# Antibody Fv design against an XRE family transcriptional regulator

Target, an XRE family transcriptional regulator: MLYANCAAILSETAVELSVQMLQEMEDRREAVAARLVRIREIHGLDKKTFAERAGMTPQTYGAFENATRDLSLEAAKKLRKTYGVTLEFMYFGKIEDLPHRIATQL

Starting Fv, numbered sequentially along each chain: VH: EVTLKESGPALVKPTQTLTLTCTFSGFSLSTYGMAVGWIRQPPGKALEWLANIGDTGNKTYNPSLKNRLTISKDTSKNQVVLTMTNMDPVDTATYYCARIVTDIMTVWGQGTMVTVSS VL: DIQMTQSPSSLSASVGDRVTITCLASEDIYNDLAWYQQKPGKAPKLLIYAANRLQSGVPSRFSGSGSGTDYTLTISSLQPEDFATYYCQQSLSHPWTFGGGTKVEIK

Predicted starting complex, target first:
């Protein structure tokens, strides 16, 4: 069985993610990281700017995006407040309650 | 196998607009998380990042060149186009396009040399 | 803008030597650092991403290390095909920036 491995995106043969895969991915650290990368890409921001606008250091945010730490509730609340994404999307991939402008760009 | 190839004029006169096309295969810009970027290298000098375009159409530009650059894509043709206005002899360089995955330039084209001269 | 300073700008080495190339960022870049190899007349080739992750198909004699502002590319046993110019590049902040390069030459 091929689980979506966010770290494998970088290889020449990496499994590429889709909106359906993001919704079907488990709630593991890697799945959360992939959804965070997508949110940042939708906003067209570099990692430093994305983190700092949400009141985080690039080190703190980078750990979540690189899947070296679990997304903390404190950080998730900051991202929700700043970017309008939902906790259900970040942690579980549920798109039902996302703002329309974000959901349509996934 | 992922490949990219740059095409465009080898010689451009000062003040003219340069148009470069990146044609690629082995991936699609309709694929989630894919992007294409442009980088240039003046002869004997360091690499300089120019612009990216992603699968959603999101664009980012080098701030020092933002007023001169336009990046666009035609997903059905597997092409990305870079336009750079008001060319000057200091813009003489080899221009590369590259596939980008999660902010990493994973595969580069062979490059195309552009000379800006009267 | 984040400035990337490579040292040395050039070095001479023999086949079998251990080669170390240093890249210094003007501020913390949190391991958002790639290393590229470029041979004359060729496009750059990705070697290392995320400071220490080896790209697929790259020989294991290449390794990356470092954190914060200080990063290192190491070639454990230099081979004839490794004579090239090496560049570091940060992707933390726009504009993405490259080091000035390190040319590795035959001694």
């Amino acid at each position: 069985m091929l689980y979506a491995n966010c770290a494998a995106i970088l290889s020449e043969t990496a499994v590429e993610l889709s909106v359906q895969m993001l919704q079907e991915m488990e709630d593991r650290r890697e799945a959360v990281a992939a959804r965070l990368v997508r949110i940042r890409e939708i906003h067209g921001l570099d990692k430093k700017t994305f983190a700092e606008r949400a009141g985080m250091t690039p080190q703190t945010y980078g750990a979540f995006e690189n899947a070296t730490r679990d997304l903390s509730l404190e950080a998730a609340k900051k991202l929700r407040k700043t970017y309008g994404v939902t906790l259900e999307f970040m942690y579980f991939g549920k798109i039902e309650d996302l703002p329309h402008r974000i959901a349509t760009q996934l | 196998e992922v490949t990219l190839k740059e095409s465009g004029p080898a010689l451009v006169k000062p003040t003219q607009t340069l148009t470069l096309t990146c044609t690629f295969s082995g991936f699609s810009l309709s694929t989630y998380g894919m992007a294409v970027g442009w980088i240039r290298q003046p002869p004997g000098k360091a690499l300089e990042w120019l612009a990216n375009i992603g699968d959603t159409g999101n664009k980012t530009y080098n701030p020092s060149l933002k007023n001169r650059l336009t990046i666009s894509k035609d997903t059905s043709k597997n092409q990305v186009v870079l336009t750079m206005t008001n060319m000057d002899p200091v813009d003489t360089a080899t221009y590369y396009c590259a596939r980008i995955v999660t902010d990493i330039m994973t595969v580069w084209g062979q490059g195309t040399m552009v000379t800006v001269s009267s | 803008d984040i400035q990337m300073t490579q040292s040395p700008s050039s070095l001479s080495a023999s086949v079998g030597d251990r080669v170390t190339i240093t890249c210094l960022a003007s501020e913390d870049i949190y391991n958002d650092l790639a290393w590229y190899q470029q041979k004359p007349g060729k496009a750059p080739k990705l070697l290392i991403y995320a400071a220490n992750r080896l790209q697929s198909g790259v020989p294991s004699r290449f390794s990356g290390s470092g954190s914060g502002t200080d990063y290192t590319l190491t070639i454990s046993s230099l081979q004839p095909e490794d004579f090239a110019t090496y560049y570091c590049q940060q992707s933390l902040s726009h504009p993405w920036t490259f080091g000035g390069g390190t040319k590795v030459e035959i001694k």

All structures and effects on binding were predicted by computation, not measured.

## Candidate 1: light-chain Leu92Trp

Light-chain Leu92, in CDR-L3, lay against target Lys48 and made backbone-to-backbone hydrogen bonds with Lys47 and Lys48. The Leu92Trp variant was predicted to bind far worse than its parent, the starting design, and was dropped. It could not be placed reliably on the target, perhaps because the indole was too bulky for the closely paired backbones.

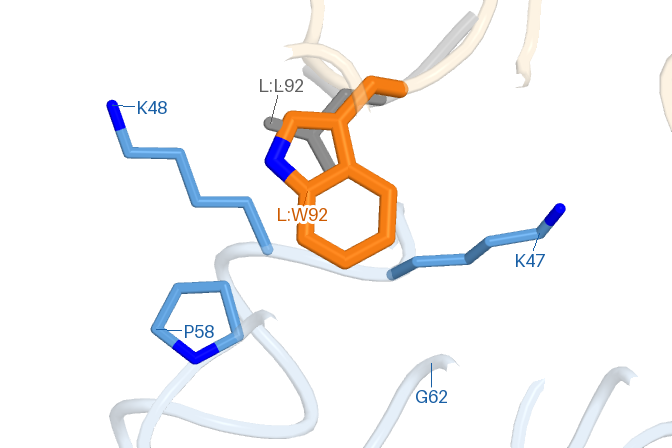
Light-chain Leu92Trp, with the old side chain gray, the new one orange, and target Lys47, Lys48 and Pro58 blue. Dashes in these pictures mark polar contacts in a single prediction; the text follows the consensus of the predictions, so the two can differ.

## Candidate 2: heavy-chain Asn58Ile

In CDR-H2, heavy-chain Asn58 hydrogen-bonded to the backbone of target Glu41. The Fv bearing Asn58Ile was predicted to hold the target better and became the parent. Isoleucine gave up that bond and settled against target Ile42, suggesting that a hydrophobic contact was worth more here than the polar one.

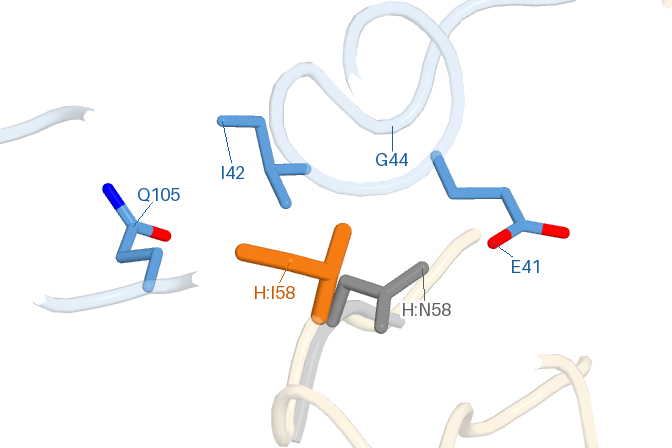
Heavy-chain Asn58Ile with target Glu41, Ile42 and Gly44.

## Candidate 3: light-chain His94Tyr

Light-chain His94, in CDR-L3, rested on target Asp46 and hydrogen-bonded to it through its own backbone. When His94Tyr was introduced, predicted binding was essentially unchanged, so histidine stayed. Tyrosine kept both interactions and reached target Leu45, while heavy-chain Tyr32 lost touch with target Ser18. One flat ring apparently substituted for another.

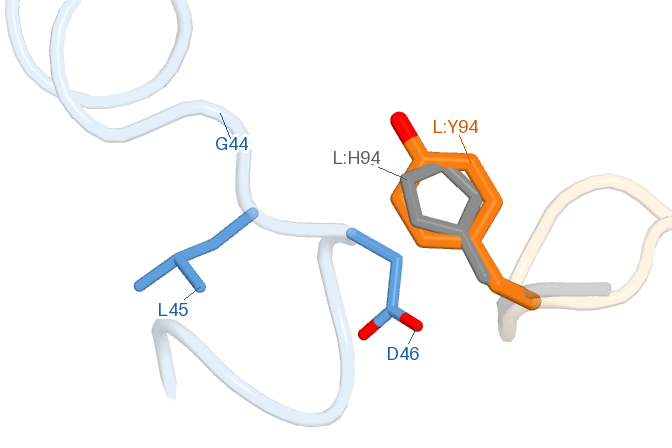
Light-chain His94Tyr beside target Gly44, Leu45 and Asp46.

## Candidate 4: heavy-chain Thr60Phe

Heavy-chain Thr60, in CDR-H2, sat against target Gly44. The Thr60Phe change severely compromised predicted affinity and was discarded. Phenylalanine covered target Gly44 and Leu45. Elsewhere, heavy-chain Ile58 met target Glu41, heavy-chain Asp103 met target Lys47, and light-chain Ser93 hydrogen-bonded to target Asp46. These added contacts did not explain the loss.

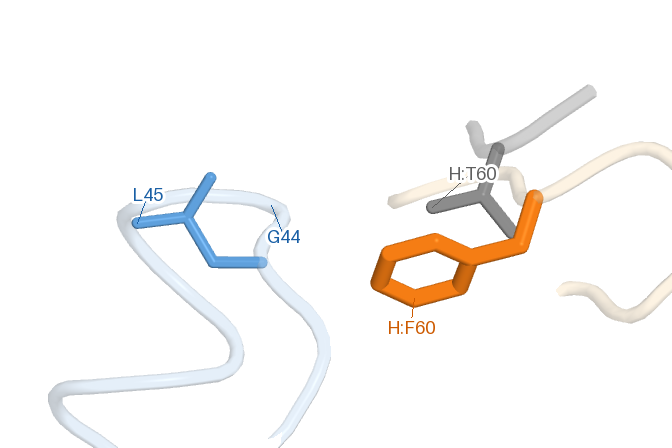
Heavy-chain Thr60Phe with target Gly44 and Leu45.

## Candidate 5: light-chain Gln55Val

Light-chain Gln55, in CDR-L2, only grazed target Leu10 and Ser11. Gln55Val was evaluated for its effect on binding, and the prediction was neutral, leaving the parent in place. Valine merely brushed Leu10, so probably little was gained or given up.

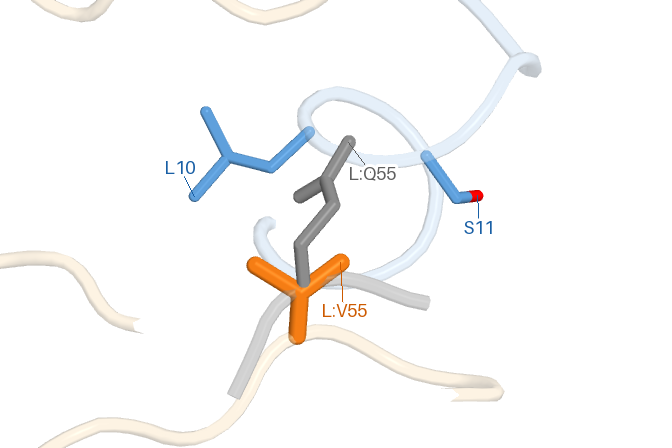
Light-chain Gln55Val near target Leu10 and Ser11.

## Candidate 6: heavy-chain Tyr32Phe

Heavy-chain Tyr32, in CDR-H1, nestled among target Leu17, Ser18, Val19, Leu22, Arg38 and Leu106. The Tyr32Phe variant was predicted to bind about as well as the parent and was not adopted. Phenylalanine lost Val19 and Leu106 but kept the rest, suggesting that the ring mattered more than the hydroxyl in this largely hydrophobic patch.

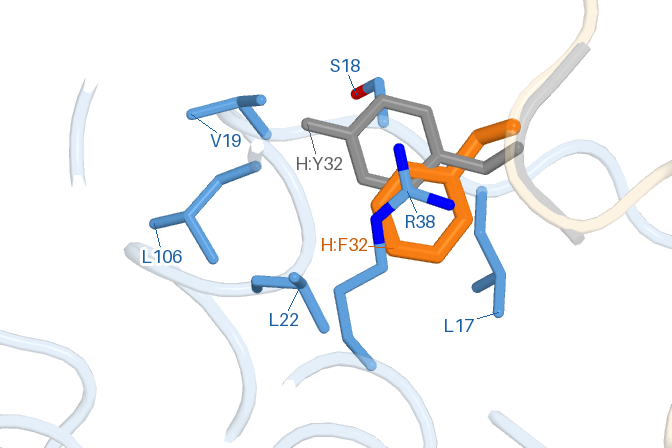
Heavy-chain Tyr32Phe among target Leu17, Ser18, Val19, Leu22, Arg38 and Leu106.

## Candidate 7: heavy-chain Thr56Trp and light-chain Tyr49Val

Heavy-chain Thr56, in CDR-H2, skimmed target Arg38, Glu41, Ile42 and Gln105, while light-chain framework residue Tyr49 leaned on target Leu10. The Fv bearing Thr56Trp and Tyr49Val was predicted to hold the target less well than the parent and was set aside.

Tryptophan lay against target Arg38, Thr104, Gln105 and Leu106, hydrogen-bonding to the backbone of the last two. Valine made no lasting contact. Uncovering Leu10 may have outweighed the gains, but neither change was tested alone.

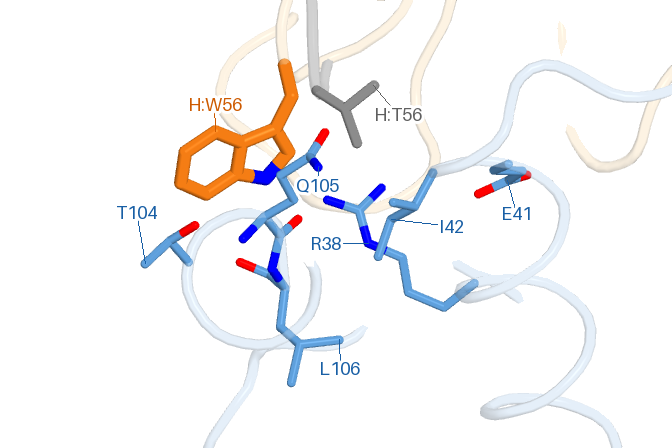
Heavy-chain Thr56Trp with target Arg38, Thr104, Gln105 and Leu106.

## Candidate 8: light-chain Leu92Thr

Light-chain Leu92 paired its backbone with target Lys47 and Lys48 and also packed against Lys48. When Leu92Thr was introduced, modelled binding weakened, and leucine was retained. Threonine preserved the hydrogen bonds but lost the packing, and the Fv shifted on the target. It was probably a poorer partner for the lysine's hydrocarbon stem.

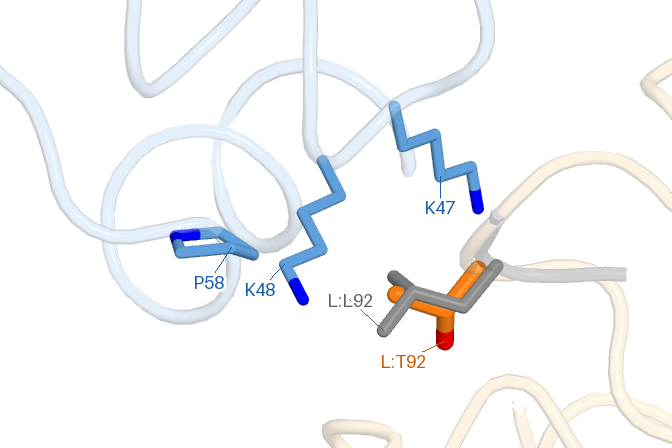
Light-chain Leu92Thr beside target Lys47, Lys48 and Pro58.

## Candidate 9: light-chain Ser56Glu

Light-chain Ser56, in CDR-L2, made only glancing contact with target Ser11. The Ser56Glu change left predicted affinity about the same and was not kept. Glutamate found no stable partner, and the Fv moved on the target. This peripheral side chain likely contributed little either way.

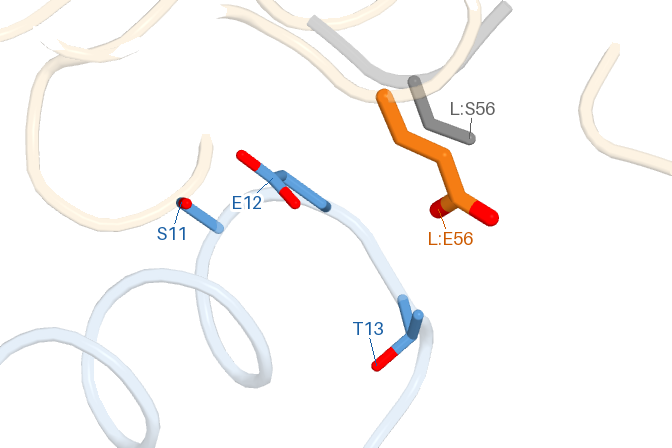
Light-chain Ser56Glu near target Ser11, Glu12 and Thr13.

## Candidate 10: heavy-chain Thr56Gln and Thr102Ser

Heavy-chain Thr56 lightly touched target Arg38, Glu41, Ile42 and Gln105, and heavy-chain Thr102, in CDR-H3, rested on target Cys6. Thr56Gln and Thr102Ser were evaluated together, and the binding prediction was unfavorable, so the parent stood.

Glutamine lay against target Gln105, while serine left Cys6 and only grazed target Ile9 and Glu41. Heavy-chain Asp55 was no longer close to the like-charged Glu41. Losing the methyl group of Thr102 may have hurt, although the glutamine could equally have been responsible.

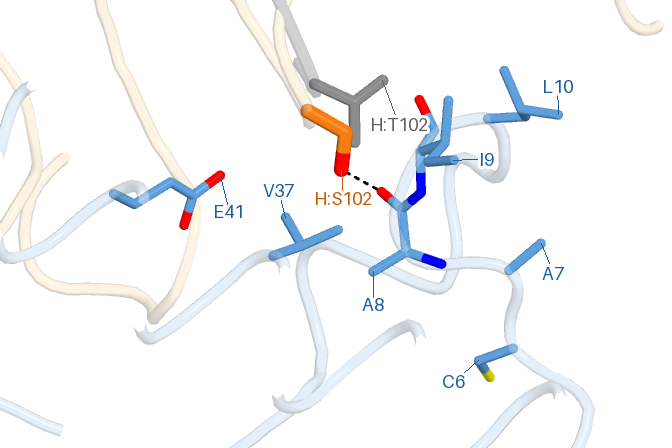
Heavy-chain Thr102Ser with target Cys6, Ile9 and Glu41.

## Candidate 11: heavy-chain Thr56Gln and light-chain Leu92Gln

Heavy-chain Thr56 sat loosely by target Gln105 and its surroundings, and light-chain Leu92 engaged target Lys47 and Lys48. The variant with Thr56Gln and Leu92Gln was predicted to bind worse than the parent and was dropped.

Heavy-chain Gln56 again met Gln105, while light-chain Gln92 kept the backbone bonds without the Lys48 packing. Heavy-chain Thr31 and Asp55 parted from target Glu16 and Glu41, respectively. The resemblance to Leu92Thr hinted at a cost for removing leucine, without isolating it.

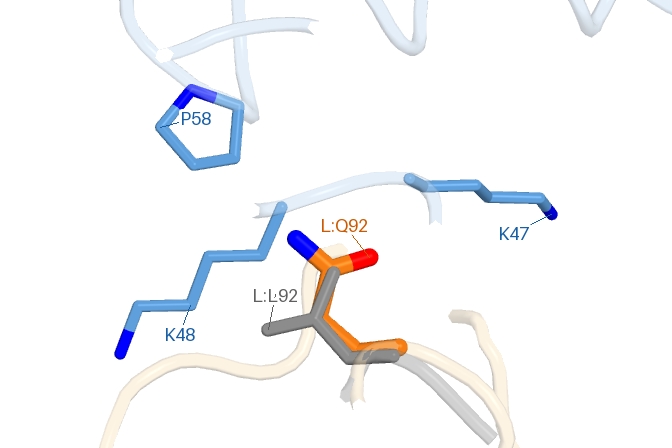
Light-chain Leu92Gln with target Lys47, Lys48 and Pro58.

## Candidate 12: light-chain His94Lys

Light-chain His94 met target Asp46 through both packing and a backbone hydrogen bond. The Fv bearing His94Lys was predicted to hold the target far less well than the parent and was rejected. Lysine kept the hydrogen bond, lost the packing and formed no salt bridge, while heavy-chain Ile58 gained contact with target Gly44. A flexible, positively charged chain seemed unable to replace a ring, even beside an aspartate.

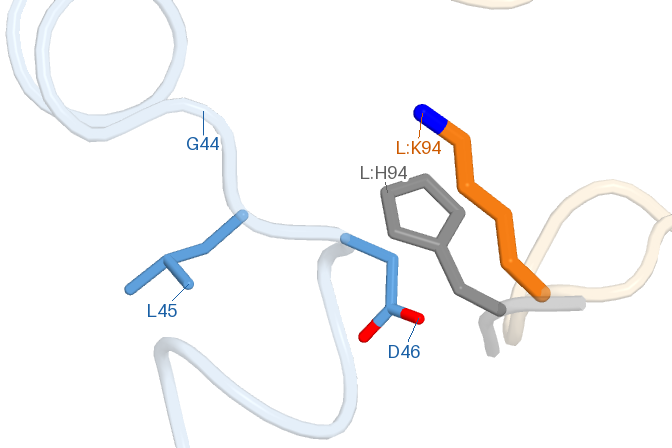
Light-chain His94Lys near target Gly44, Leu45 and Asp46.

## Candidate 13: light-chain His94Gly

This change removed the light-chain His94 ring that lay on target Asp46. When His94Gly was introduced, predicted binding fell sharply, and the parent was kept. No dependable bound arrangement emerged. Glycine probably both sacrificed the packing and loosened CDR-L3.

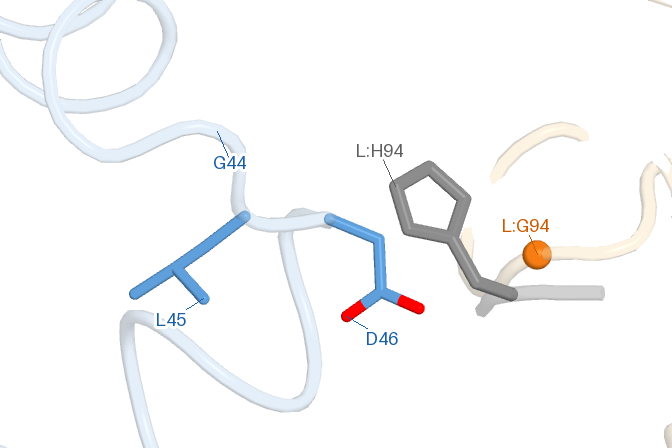
Light-chain His94Gly with target Gly44, Leu45 and Asp46.

## Candidate 14: heavy-chain Tyr32Phe and light-chain Ser93Arg

Heavy-chain Tyr32 occupied the patch around target Leu17 and Leu22, and light-chain Ser93, in CDR-L3, touched target Lys48. Together, Tyr32Phe and Ser93Arg greatly compromised predicted affinity and were discarded. The complex could not be modelled with confidence. Because Tyr32Phe alone had been neutral, the likelier cause was arginine, which would bring bulk and positive charge beside target Lys47 and Lys48.

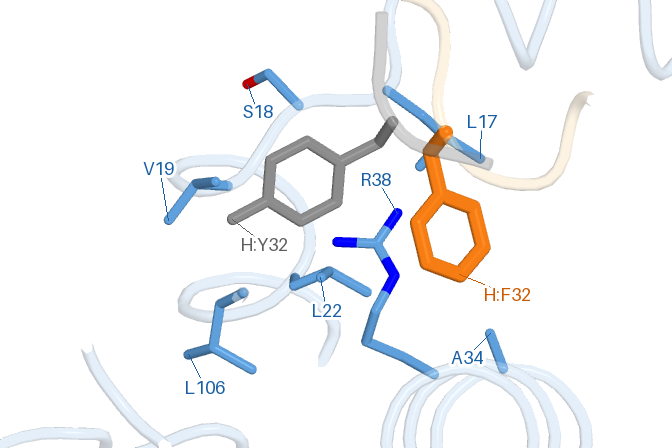
Heavy-chain Tyr32Phe with target Leu17, Leu22, Arg38 and Leu106.

## Candidate 15: light-chain Asp32Gly and Ser93Tyr

Light-chain Asp32, in CDR-L1, lay against target Lys47 and formed a salt bridge with it, while light-chain Ser93 touched target Lys48. Asp32Gly and Ser93Tyr were evaluated as a pair, and the binding prediction was strongly unfavorable, so neither was kept. The Fv's position on the target was uncertain. The missing salt bridge, crowding by tyrosine, or both could have been the cause.

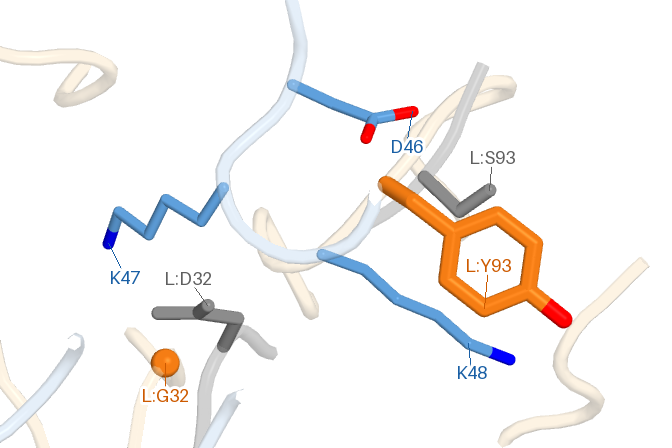
Light-chain Asp32Gly and Ser93Tyr beside target Asp46, Lys47 and Lys48.

## Candidate 16: heavy-chain Val101Ile and light-chain Gln55Glu

Heavy-chain Val101, in CDR-H3, rested on target Leu10, and light-chain Gln55 brushed target Leu10 and Ser11. The variant with Val101Ile and Gln55Glu was predicted to bind better and became the parent.

Both new residues reached target Tyr3, isoleucine by packing and glutamate by a hydrogen bond, while heavy-chain Thr31 lost contact with target Glu16. A longer hydrophobic side chain and a carboxylate plausibly suited the tyrosine's ring and hydroxyl, though neither change could be credited separately.

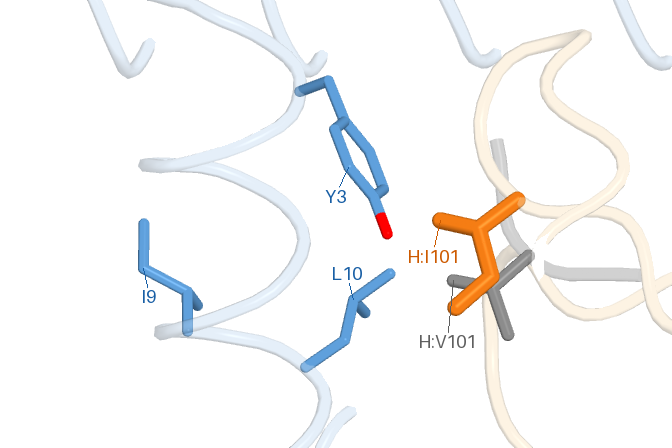
Heavy-chain Val101Ile with target Tyr3, Ile9 and Leu10.

## Candidate 17: heavy-chain Thr31Tyr and light-chain Leu92Gln

Heavy-chain Thr31, in CDR-H1, now had no persistent target contact. Light-chain Leu92 held its backbone bonds to target Lys47 and Lys48 and lay against Lys48 and Pro58. The Fv bearing Thr31Tyr and Leu92Gln was predicted to hold the target less well than the parent and was dropped.

Tyrosine reached target Val15. Glutamine lost Pro58 but kept the other contacts and added a hydrogen bond to the Lys48 backbone. Heavy-chain Asp103 was no longer near the like-charged target Glu65. The contacts offered no clear explanation, although the result fitted a preference for leucine.

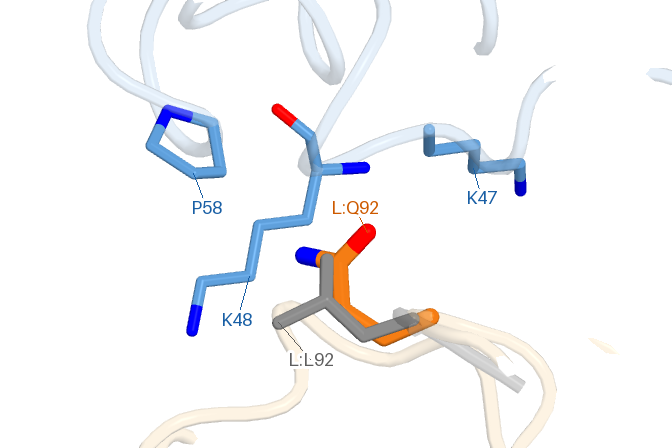
Light-chain Leu92Gln near target Lys47, Lys48 and Pro58.

## Candidate 18: light-chain Tyr30Asn

Light-chain Tyr30, in CDR-L1, lay across target Pro58 and Gln59. When Tyr30Asn was introduced into the parent, predicted binding improved, and the change was kept. Asparagine retained only Gln59, which light-chain Asp28 now also touched. The smaller polar side chain may have let the loop settle against this target helix.

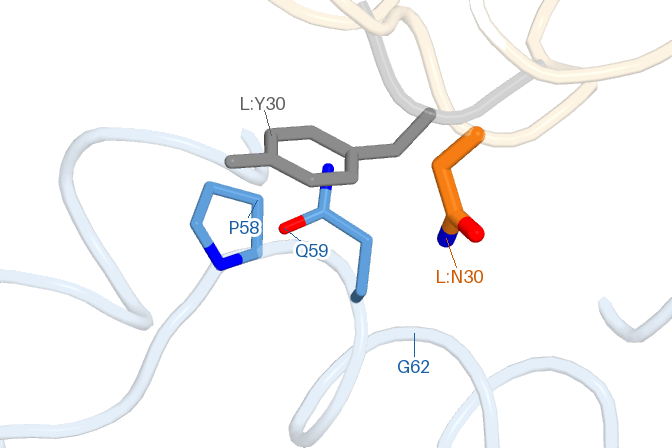
Light-chain Tyr30Asn with target Pro58, Gln59 and Gly62.

## The final design

Candidate 18 was the best overall and was predicted to bind far better than the starting Fv. It carried heavy-chain Asn58Ile and Val101Ile with light-chain Tyr30Asn and Gln55Glu. In its confidently modelled interface, heavy-chain Ile101 lay on target Leu10 and heavy-chain Ile104 on target Tyr3. The hydrogen bond from light-chain Glu55 was not evident, so the explanation for candidate 16 remained tentative.

Final sequence: VH: EVTLKESGPALVKPTQTLTLTCTFSGFSLSTYGMAVGWIRQPPGKALEWLANIGDTGIKTYNPSLKNRLTISKDTSKNQVVLTMTNMDPVDTATYYCARIITDIMTVWGQGTMVTVSS VL: DIQMTQSPSSLSASVGDRVTITCLASEDINNDLAWYQQKPGKAPKLLIYAANRLESGVPSRFSGSGSGTDYTLTISSLQPEDFATYYCQQSLSHPWTFGGGTKVEIK

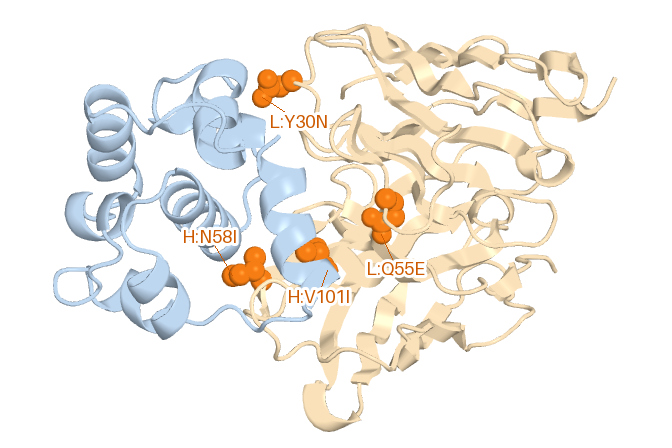
The final complex, with the target pale blue, the Fv pale orange and the side chains that differ from the start as orange spheres.

## What the predictions favored

The predictions favored preserving the fit around target Asp46, Lys47 and Lys48. On the light chain, that meant leucine at 92, probably a small residue at 93, and a histidine or tyrosine ring at 94, with acidic Asp32 and Glu27 bridging to the two lysines. Asparagine was preferred to tyrosine at light-chain 30.

On the heavy chain, the favored designs had an aromatic ring at 32 in the patch around target Leu17 and Leu22, and isoleucine at 58 against target Ile42. Heavy-chain Asp55 and Asp103, neither of which was varied, paired with target Arg38 and Arg40. CDR-H3 presented mostly hydrophobic side chains to target Tyr3, Cys6 and Leu10, with heavy-chain Ile101 and light-chain Glu55 favored as a pair.

The predictions argued against replacing light-chain Leu92, removing the ring at light-chain 94, or placing phenylalanine at heavy-chain 60. From paired changes only, they also cautioned against bulk or positive charge at light-chain 93, losing light-chain Asp32 or Tyr49, enlarging heavy-chain Thr56 and trimming heavy-chain Thr102. Extra contacts alone did not ensure better predicted binding.